# Designing a Nanobody Against Bacterial Small Ribosomal Subunit Protein bS18

The target is the small ribosomal subunit protein bS18 from bacteria, and the binder is a nanobody. Residues are numbered sequentially along each chain as shown.

Target sequence: MIKNCPFCQEKDLEINYQDTETLFRFTSGQAKIITPKRTGVCAKHQRQLAKAIKRARVMGLMPFIRK

Starting binder sequence: QVQLVESGGGLVQAGGSLRLSCGASGTDITVLWTGWYRQASGKQRELVASITLDGRTKYADSVKGRFTISRDNAKNTVYLQMNSLKPEDTAVYYCKAIILRYERVSSYWGQGTQVTVSS

In silico complex, binder last:
Amino acid sequence: MIKNCPFCQEKDLEINYQDTETLFRFTSGQAKIITPKRTGVCAKHQRQLAKAIKRARVMGLMPFIRK
Amino acid sequence: QVQLVESGGGLVQAGGSLRLSCGASGTDITVLWTGWYRQASGKQRELVASITLDGRTKYADSVKGRFTISRDNAKNTVYLQMNSLKPEDTAVYYCKAIILRYERVSSYWGQGTQVTVSS
């Protein structure tokens, strides 16, 4: 279980698919989403992050995973 | 490694203005969220204003219309413009930042800066 998730600490810090600058920071050079073990993001917010990134990709705001 | 440095505090008469700065330094940092807290003597620390990386802001009711938070991404610095200051705004003001560094997201606190508003 991830403790002290930063997104849990502050209500104002929310995950938004339009904020691609933030979302890019949670992806690797191959555009894969960085694991919660590395970031310290809890399971709830990791799911929100993944959903936001998927939506941003569908909308053409972010690239899909590169091999 | 990551440091937050507050500045801009001081003594001011009621009705006056001050601008606080919170500068973040460190290698490979992204400041996702910055908040200004204040703590008056004998009281709990309270959040007065916050700003996200994409510029969304929030304010405590007690400071709405008087305080404005802003950020300069080029300098990794967040400002709190405090206008129409009142004696009850007297407190130590602390910045808190939620920072992504080397793929890890963590929170950091500055050392605090004193703001004193005389009547």
């Amino acid at each position: 279980m991830i403790k002290n998730c930063p997104f849990c600490q502050e209500k104002d810090l929310e995950i938004n698919y339009q904020d691609t600058e933030t979302l890019f920071r949670f992806t690797s050079g191959q555009a894969k989403i960085i694991t919660p073990k590395r970031t310290g993001v809890c399971a709830k917010h990791q799911r929100q992050l993944a959903k936001a990134i998927k939506r941003a990709r569908v909308m053409g705001l972010m690239p899909f995973i590169r091999k | 490694q990551v440091q937050l440095v507050e500045s801009g505090g001081g003594l001011v008469q009621a009705g006056g203005s001050l601008r606080l700065s919170c500068g973040a330094s460190g290698t490979d940092i992204t400041v996702l969220w910055t908040g200004w807290y204040r703590q008056a003597s004998g009281k709990q620390r309270e959040l007065v204003a916050s700003i996200t990386l994409d510029g969304r802001t929030k304010y405590a009711d007690s400071v709405k219309g008087r305080f404005t938070i802003s950020r300069d991404n080029a300098k990794n610095t967040v400002y709190l413009q405090m206008n129409s200051l009142k004696p009850e705004d007297t407190a130590v003001y602390y910045c808190k930042a939620i920072i992504l560094r080397y793929e890890r997201v963590s929170s950091y606190w500055g050392q605090g800066t004193q703001v004193t508003v005389s009547s």

Every structure and every binding effect described here is a computed prediction, not a laboratory measurement.

## T30V, L53I, R56A, E103R

The first candidate carries four mutations, with the starting design as the baseline. In CDR1, T30 hydrogen-bonds to target R25 and packs against it. In CDR2, L53 packs on target E21, while R56 only grazes D12, E14 and N16. In CDR3, E103 packs on target I34, forms a salt bridge with R38, and shares a backbone-to-backbone hydrogen bond with T39.

In terms of binding, this combination is predicted to be a large step backward from the baseline, which stays as it was. The model gives no trustworthy placement for the variant, so there are no new contacts to read. One likely contributor is E103R, which swaps a partner for target R38 for a residue of the same charge, but the four mutations are not separated.

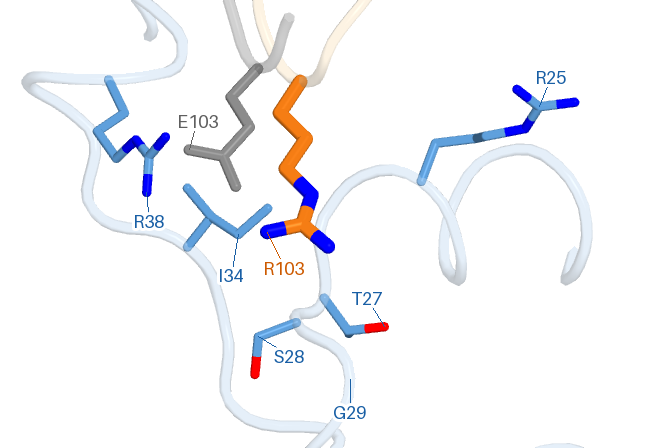
Close-up of E103R with the old side chain in gray, the new one in orange, and target residues R25, T27, S28, G29, I34 and R38 in blue. Here and below, any dashes link polar atoms that lie close in one sampled model; some don't hold up in repeat predictions, and the text doesn't count them.

## W33Y, D54N, E103D, R104Y

In the baseline, W33 in CDR1 packs on target E10, D12 and L13. D54 in CDR2 packs on D19 despite sharing its negative charge. E103 makes the contacts with I34, R38 and T39 described above, and its CDR3 neighbor R104 hydrogen-bonds to the backbone of K37.

Binding of the binder after these four mutations is predicted to be worse than that of the baseline, which is kept. Again the modelled interface is too uncertain to interpret residue by residue. A smaller aromatic ring at position 33 may cover less of the target, but this candidate cannot show which mutation matters.

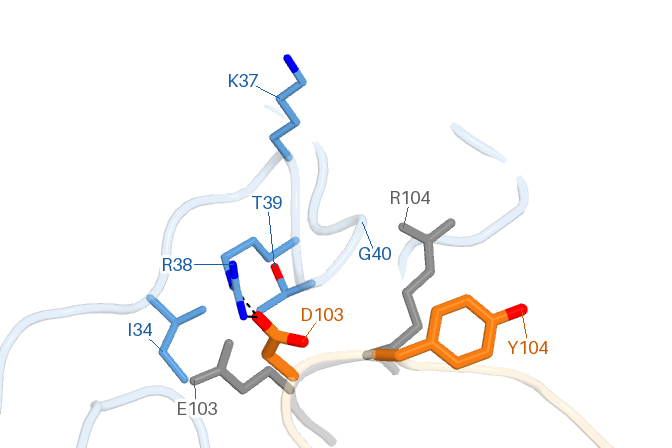
Close-up of E103D and R104Y with target residues I34, K37, R38, T39 and G40.

## L53Y, D54E, I98P, V105I

L53 and D54 are the CDR2 residues resting on target E21 and D19. In CDR3, I98 packs on P6, E10 and L13, while V105 packs on P6 and F26 and pairs backbone to backbone with T39.

Affinity for the target after these mutations: strongly reduced, according to the prediction. The baseline is unchanged. No reliable set of contacts emerges for the variant. I98P is a plausible suspect, because proline restricts the backbone of a loop, though three other mutations accompany it.

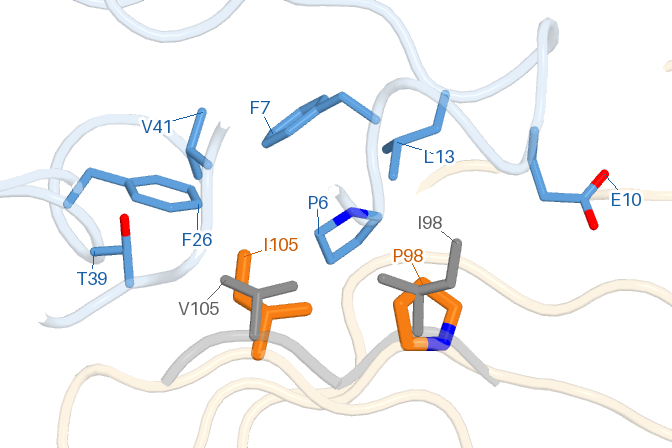
Close-up of V105I and I98P, with the variant laid onto the earlier design's pose and target residues P6, F7, E10, L13, F26, T39 and V41 drawn.

## K58I, V105P

K58, in CDR2, packs on target D12 and forms a salt bridge with it. V105 is again the CDR3 residue that packs on P6 and F26 and holds the backbone of T39.

What K58I and V105P do together, basically, is reduce binding by a wide margin in the prediction, so the baseline stands. The variant's pose is not dependable enough to list contacts. K58I certainly removes the charge that pairs with D12, which probably hurts, but V105P could be equally responsible.

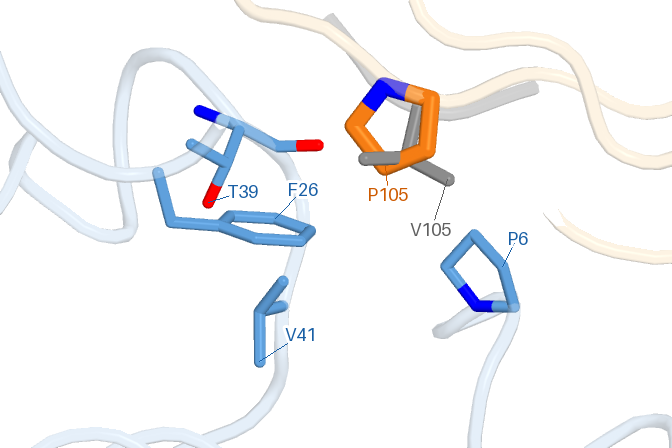
Close-up of V105P, with the variant laid onto the earlier design's pose and target residues P6, F26, T39 and V41 drawn.

## T30Y

This candidate has a single mutation, in CDR1. T30 both hydrogen-bonds to target R25 and packs on it.

Next to the baseline, the T30Y variant is predicted to bind the target better, and it becomes the new baseline. Y30 still packs on R25 but no longer shows the hydrogen bond. Elsewhere, the binder's D54 now also packs on E21. A likely reason for the gain is that tyrosine's larger aromatic side chain offers more surface to R25.

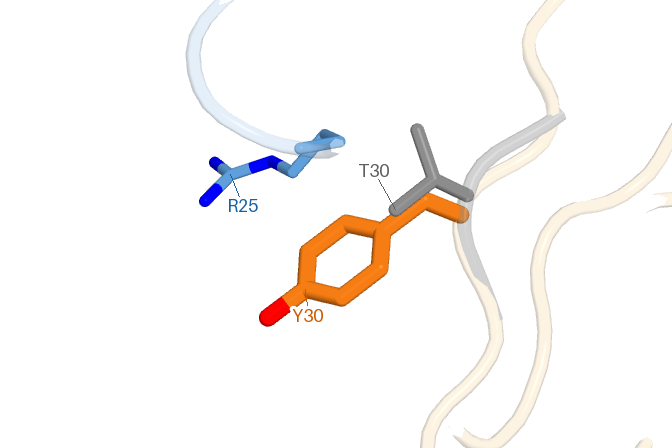
Close-up of T30Y with target residue R25.

## S50R

S50 sits in CDR2 and, in the current baseline, barely reaches target D12. The mutation replaces a small polar residue with a long, positively charged one.

In terms of binding, S50R is predicted to be a step backward from the baseline, so it is not carried forward. Yet R50 packs on D12 and forms a salt bridge with it. The binder's L32 and V105 both gain contact with F7, and R56 gains a salt bridge with E14. The only listed loss is D54's packing on E21. The contacts do not explain this result: a new salt bridge is no guarantee of a better prediction.

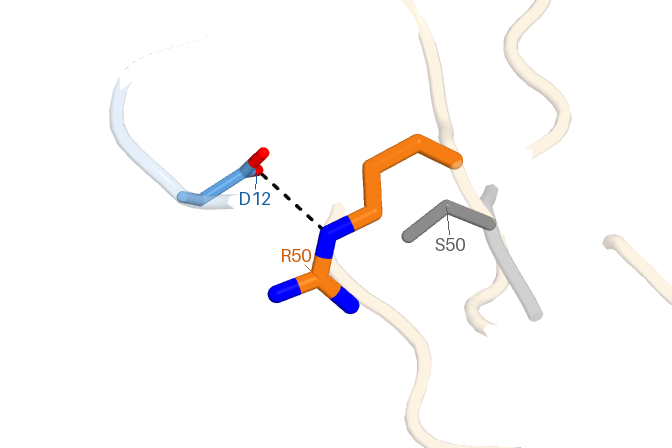
Close-up of S50R with target residue D12.

## Y30D, L100I

Y30 packs on target R25 from CDR1. L100, in CDR3, packs on R25 and F26.

Binding of the binder after Y30D and L100I is predicted to be worse than that of the baseline, which remains in place. D30 packs on R25 and gains a salt bridge with it, and the binder's L32 and L53 also move onto R25. I100, however, keeps R25 and loses F26. That lost hydrophobic contact may outweigh the added charge pairing, although the two mutations are not tested separately here.

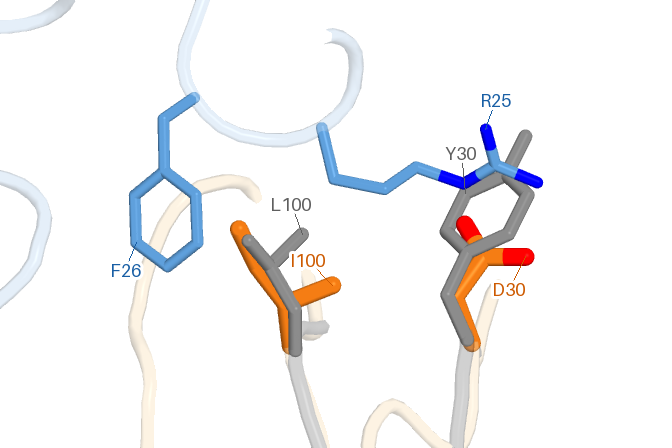
Close-up of L100I and Y30D with target residues R25 and F26.

## T52E

T52 is a CDR2 residue that makes only slight contact with target D12. The mutation turns a small neutral side chain into a longer, negatively charged one.

Affinity for the target after T52E: greatly reduced, in the model's estimate. The baseline stays. No firm pose is available, so the new contacts are unknown. The likely problem is charge, since glutamate brings a negative group toward acidic D12. A position with little contact of its own can still be sensitive.

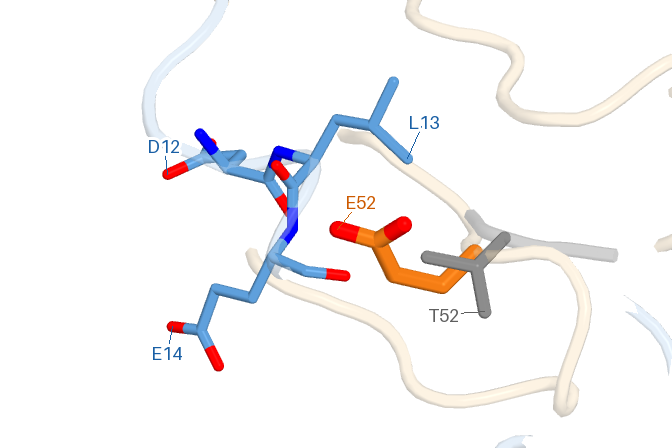
Close-up of T52E, with the variant laid onto the earlier design's pose and target residues D12, L13 and E14 drawn.

## R104D

R104 lies in CDR3, where its side chain hydrogen-bonds to the backbone of target K37. Here a long positive residue gives way to a short negative one.

What R104D does, basically, is sharply reduce predicted binding, and the baseline is retained. The variant has no well-defined interface to examine. Charge alone would suggest a different result, because K37 and R38 are both positive. More probably, the shorter aspartate cannot replace arginine's hydrogen bond to K37.

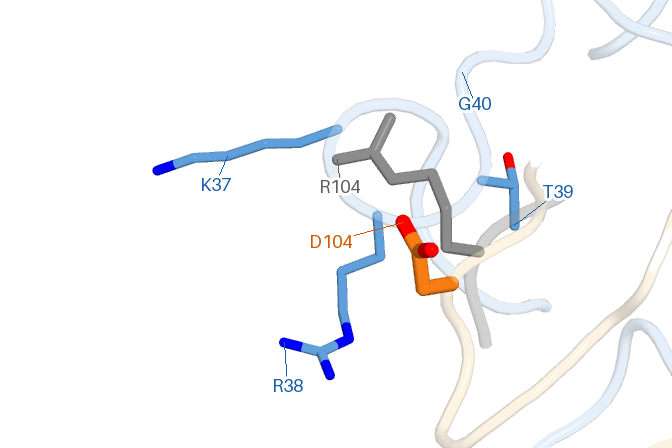
Close-up of R104D with target residues K37, R38, T39 and G40.

## D28G, S50R, D54N, L100M

D28, in CDR1, has no steady contact with the target. S50 just brushes D12. D54 packs on D19 and E21, and hydrogen-bonds to T22 and to the backbone of T20, E21 and T22, even with the like charge of D19 nearby. L100 packs on R25 and F26.

Next to the baseline, this four-mutation variant is predicted to bind the target better, and all four mutations are carried forward. G28 still touches nothing steadily, and R50 only skims E14. N54 keeps the packing and the backbone hydrogen bonds without the like charge. M100 keeps both of its contacts. Y30 regains a hydrogen bond to R25, L32 packs on R25, and R56 forms a salt bridge with E14, while I98 loses L13. The gain belongs to the set. S50R, unfavorable alone in the earlier background, is evidently tolerated in this one.

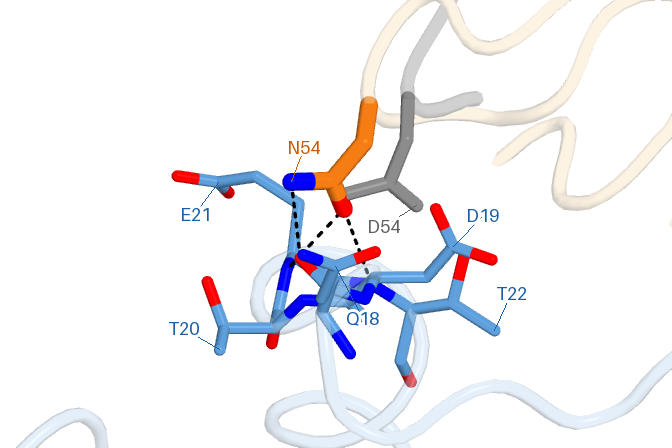
Close-up of D54N with target residues Q18, D19, T20, E21 and T22.

## W33Q

W33, in CDR1, now packs on target E10 and L13. This single mutation replaces its large aromatic side chain with a smaller polar one.

In terms of binding, W33Q is predicted to be a step backward from the baseline, which stays. Q33 keeps L13 but loses E10. R50 gains a salt bridge with E14, and T52 packs on and hydrogen-bonds to D19. Meanwhile, N54 loses its hydrogen bond to the T22 backbone and K96 stops packing on E10. The likely cost is tryptophan's broad aromatic surface, which glutamine cannot supply.

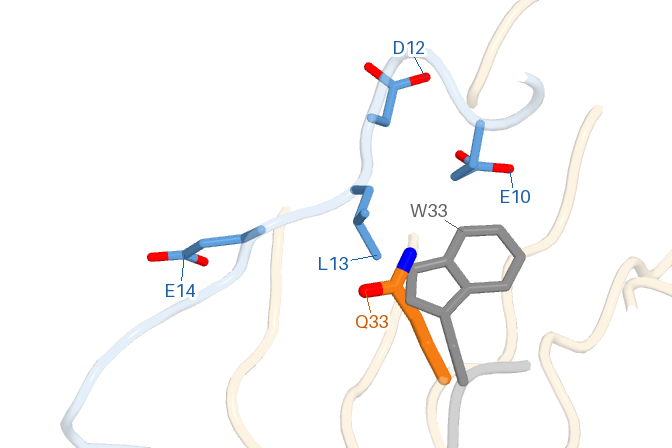
Close-up of W33Q with target residues E10, D12, L13 and E14.

## R56K, I98L, E103Y, S107N

R56, in CDR2, forms salt bridges with target E14 and D19 and packs on D19. The other three positions are in CDR3: I98 packs on P6 and F7, E103 packs on I34 and pairs with R38, and S107 hydrogen-bonds to Q9.

Binding of the binder after these mutations is predicted to be on par with that of the baseline, so the baseline does not change. K56 keeps D19 but drops E14. L98 holds the same two residues as before. Y103 packs on I34 and R38 in place of the salt bridge. N107 keeps Q9, packs on it, and adds a hydrogen bond to the P6 backbone. K96 also gains one to the Q9 backbone. The likely reading is that similar contacts replace those lost.

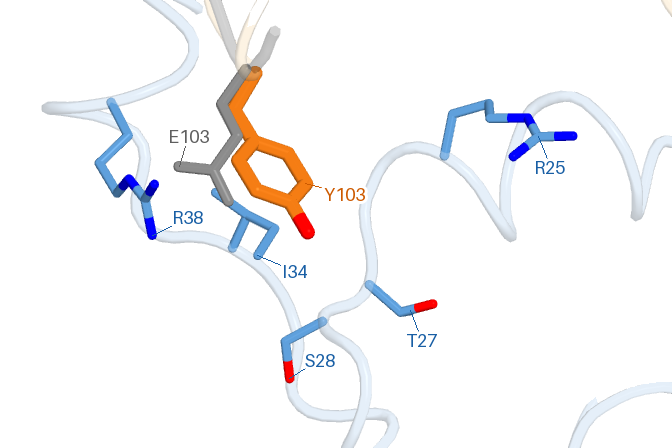
Close-up of E103Y with target residues R25, T27, S28, I34 and R38.

## T52V, R104Y

T52, in CDR2, makes marginal contact with target D19. R104, in CDR3, hydrogen-bonds to the K37 backbone and packs on T39.

Affinity for the target after T52V and R104Y: reduced, by prediction, and the baseline is kept. V52 shifts to a faint contact with D12, while Y104 packs on R38 and loses both earlier contacts. R50 gains packing and a salt bridge with D12, and N54 gains a hydrogen bond to D19. In exchange, N54 loses the backbones of E21 and T22, and R56 no longer packs on D19. Losing the hydrogen bond to K37 is a plausible cause, as with R104D, but T52V may contribute.

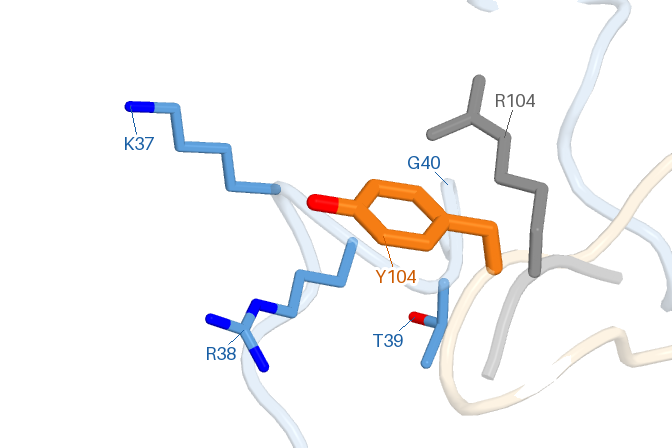
Close-up of R104Y with target residues K37, R38, T39 and G40.

## I98G, V105L

Both positions are in CDR3. I98 packs on target P6 and F7. V105 packs on P6 and F26 and keeps its backbone hydrogen bond with T39.

What I98G and V105L do together, basically, is boost predicted binding by a large margin, and the pair becomes part of the new baseline. G98 has no steady target contact. L105 keeps everything V105 had and adds F7, while W33 gains packing on P6 and F7 and a hydrogen bond to E10. The losses are N54's contacts with E21 and the T22 backbone, and R56's salt bridge with E14. Glycine probably frees space that larger hydrophobic groups can use, though the mutations' separate effects remain unknown.

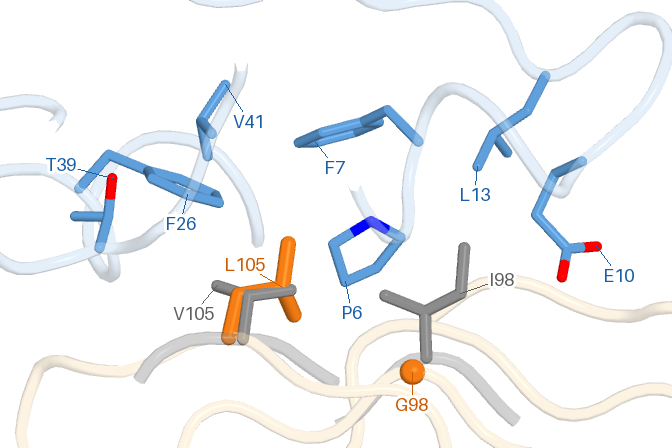
Close-up of V105L and I98G with target residues P6, F7, E10, L13, F26, T39 and V41.

## N54D

N54, in CDR2, now packs on target D19 and hydrogen-bonds to T22. This mutation restores the starting design's aspartate.

Next to the baseline, the N54D variant is predicted to bind the target about equally well, so N54 stays. D54 still packs on D19, now with a like charge close by, and the hydrogen bond to T22 disappears. Those changes look unfavorable, yet they bring no clear predicted cost, and the contacts do not say why.

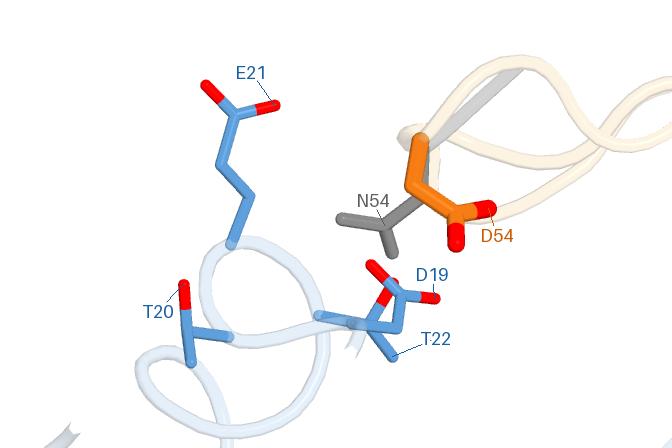
Close-up of N54D with target residues D19, T20, E21 and T22.

## R50S

In the current baseline, R50 is well engaged from CDR2. It forms a salt bridge with target E10, hydrogen-bonds to the backbone of K11 and D12, and packs on L13.

In terms of binding, R50S is predicted to be a step backward from the baseline, so the arginine is retained. S50 has no steady target contact. W33 also loses its hydrogen bond to E10, and K58 its salt bridge with D12. Serine is probably too short, and lacks the charge, to replace what arginine does here.

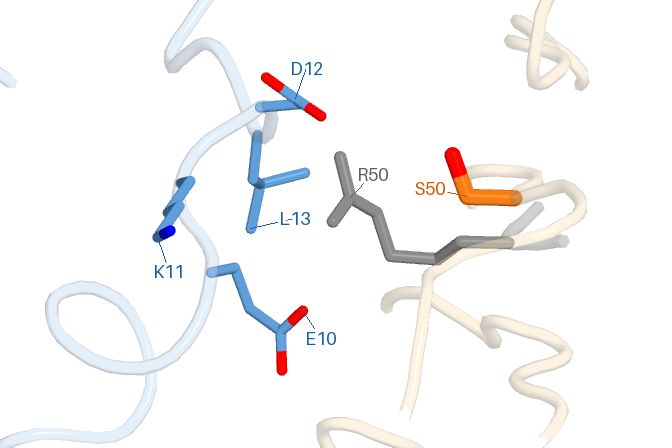
Close-up of R50S with target residues E10, K11, D12 and L13.

## Y30T, N54D, L105V, S106N

Y30 hydrogen-bonds to and packs on target R25. N54 contacts D19 and T22. L105 packs on P6, F7 and F26 and pairs with the T39 backbone, and its CDR3 neighbor S106 lightly touches P6.

Binding of the binder after these four mutations is predicted to be about the same as that of the baseline, which is left alone. T30 keeps both kinds of contact with R25. D54 sits near the like charge of D19, but also packs on E21 and hydrogen-bonds to T22 and the backbone of T20, E21 and T22. V105 loses only F7, and N106 still merely touches P6. The extra D54 contacts may offset the smaller side chain at 105.

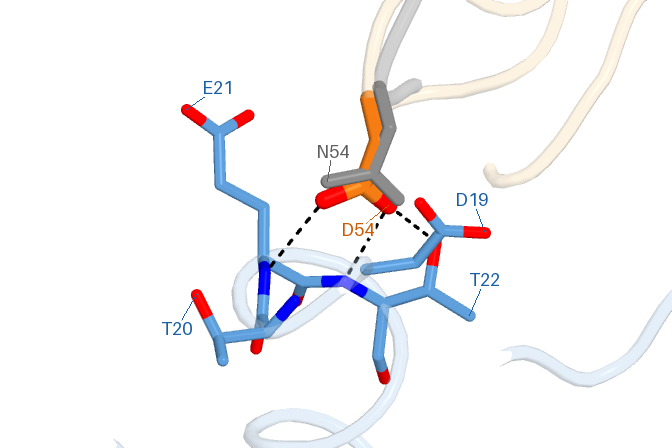
Close-up of N54D with target residues D19, T20, E21 and T22.

## Y30L, N54D, K58R, L105R

The baseline contacts of Y30, N54 and L105 are those just described. K58, in CDR2, packs on target D12 and forms a salt bridge with it.

Affinity for the target after these mutations: strongly reduced, the model predicts, and the baseline is kept. The variant's interface cannot be placed with confidence. L105R is a reasonable suspect, since it puts a charged side chain where a hydrophobic one meets P6, F7 and F26. N54D alone is predicted to be neutral, but Y30L and K58R are not isolated.

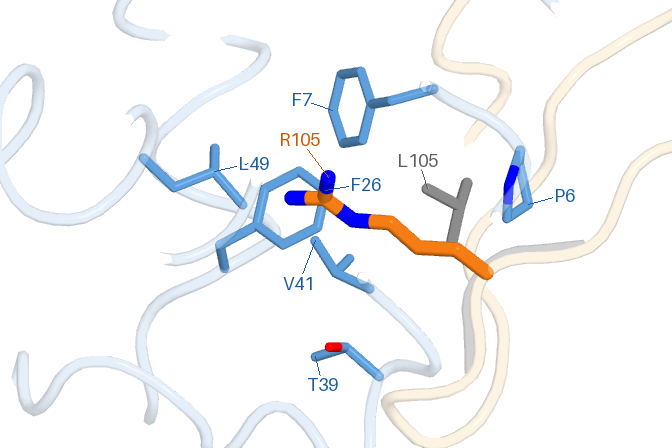
Close-up of L105R, with the variant laid onto the earlier design's pose and target residues P6, F7, F26, T39, V41 and L49 drawn.

## The final design

The overall best is the last baseline, which differs from the start by D28G, T30Y, S50R, D54N, I98G, L100M and V105L. It is predicted to bind far better than the starting design.

Final binder sequence: QVQLVESGGGLVQAGGSLRLSCGASGTGIYVLWTGWYRQASGKQRELVARITLNGRTKYADSVKGRFTISRDNAKNTVYLQMNSLKPEDTAVYYCKAGIMRYERLSSYWGQGTQVTVSS

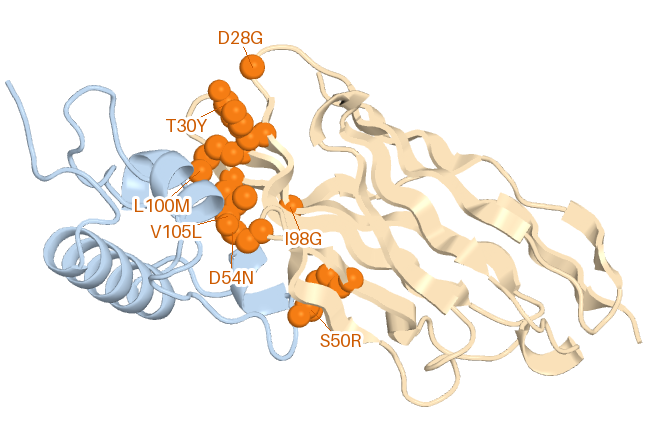
The whole final complex, with the target in pale blue, the binder in pale orange, and the side chains that differ from the start as orange spheres.

## What this target wants from a binder

The predictions favor a hydrophobic center with charged and polar contacts around it. At the center, binder W33 and L105 cover target P6 and F7, with W33 also reaching L13 and L105 reaching F26. Position 33 favors a large aromatic, and glutamine alone is predicted to weaken binding there. Position 105 favors leucine or valine. Proline and arginine appear there only in strongly unfavorable combinations, so they are best avoided, with some doubt. Position 98 needs no side chain contact: glycine belongs to the best design, and leucine is tolerated. M100 adds cover over R25 and F26.

Around that center, the target's acidic residues suit positive side chains. K58 pairs with D12, R56 with D19, K96 with E10, and R50 with E10 in the final design. Position 50 carries a caution, because arginine is unfavorable in one background and valuable in another. Glutamate at 52 is predicted to be very damaging.

At the other edge, R104 is worth keeping for its hydrogen bond to the K37 backbone: aspartate alone is strongly unfavorable, and tyrosine appears only in weaker combinations. E103 suits R38, though tyrosine is tolerated within a neutral set. Tyrosine at 30 suits R25, but threonine can also serve in the later background. At 54, asparagine and aspartate are predicted to be nearly interchangeable.

The broader lesson is to judge a mutation in its background, and not by its own new contacts alone.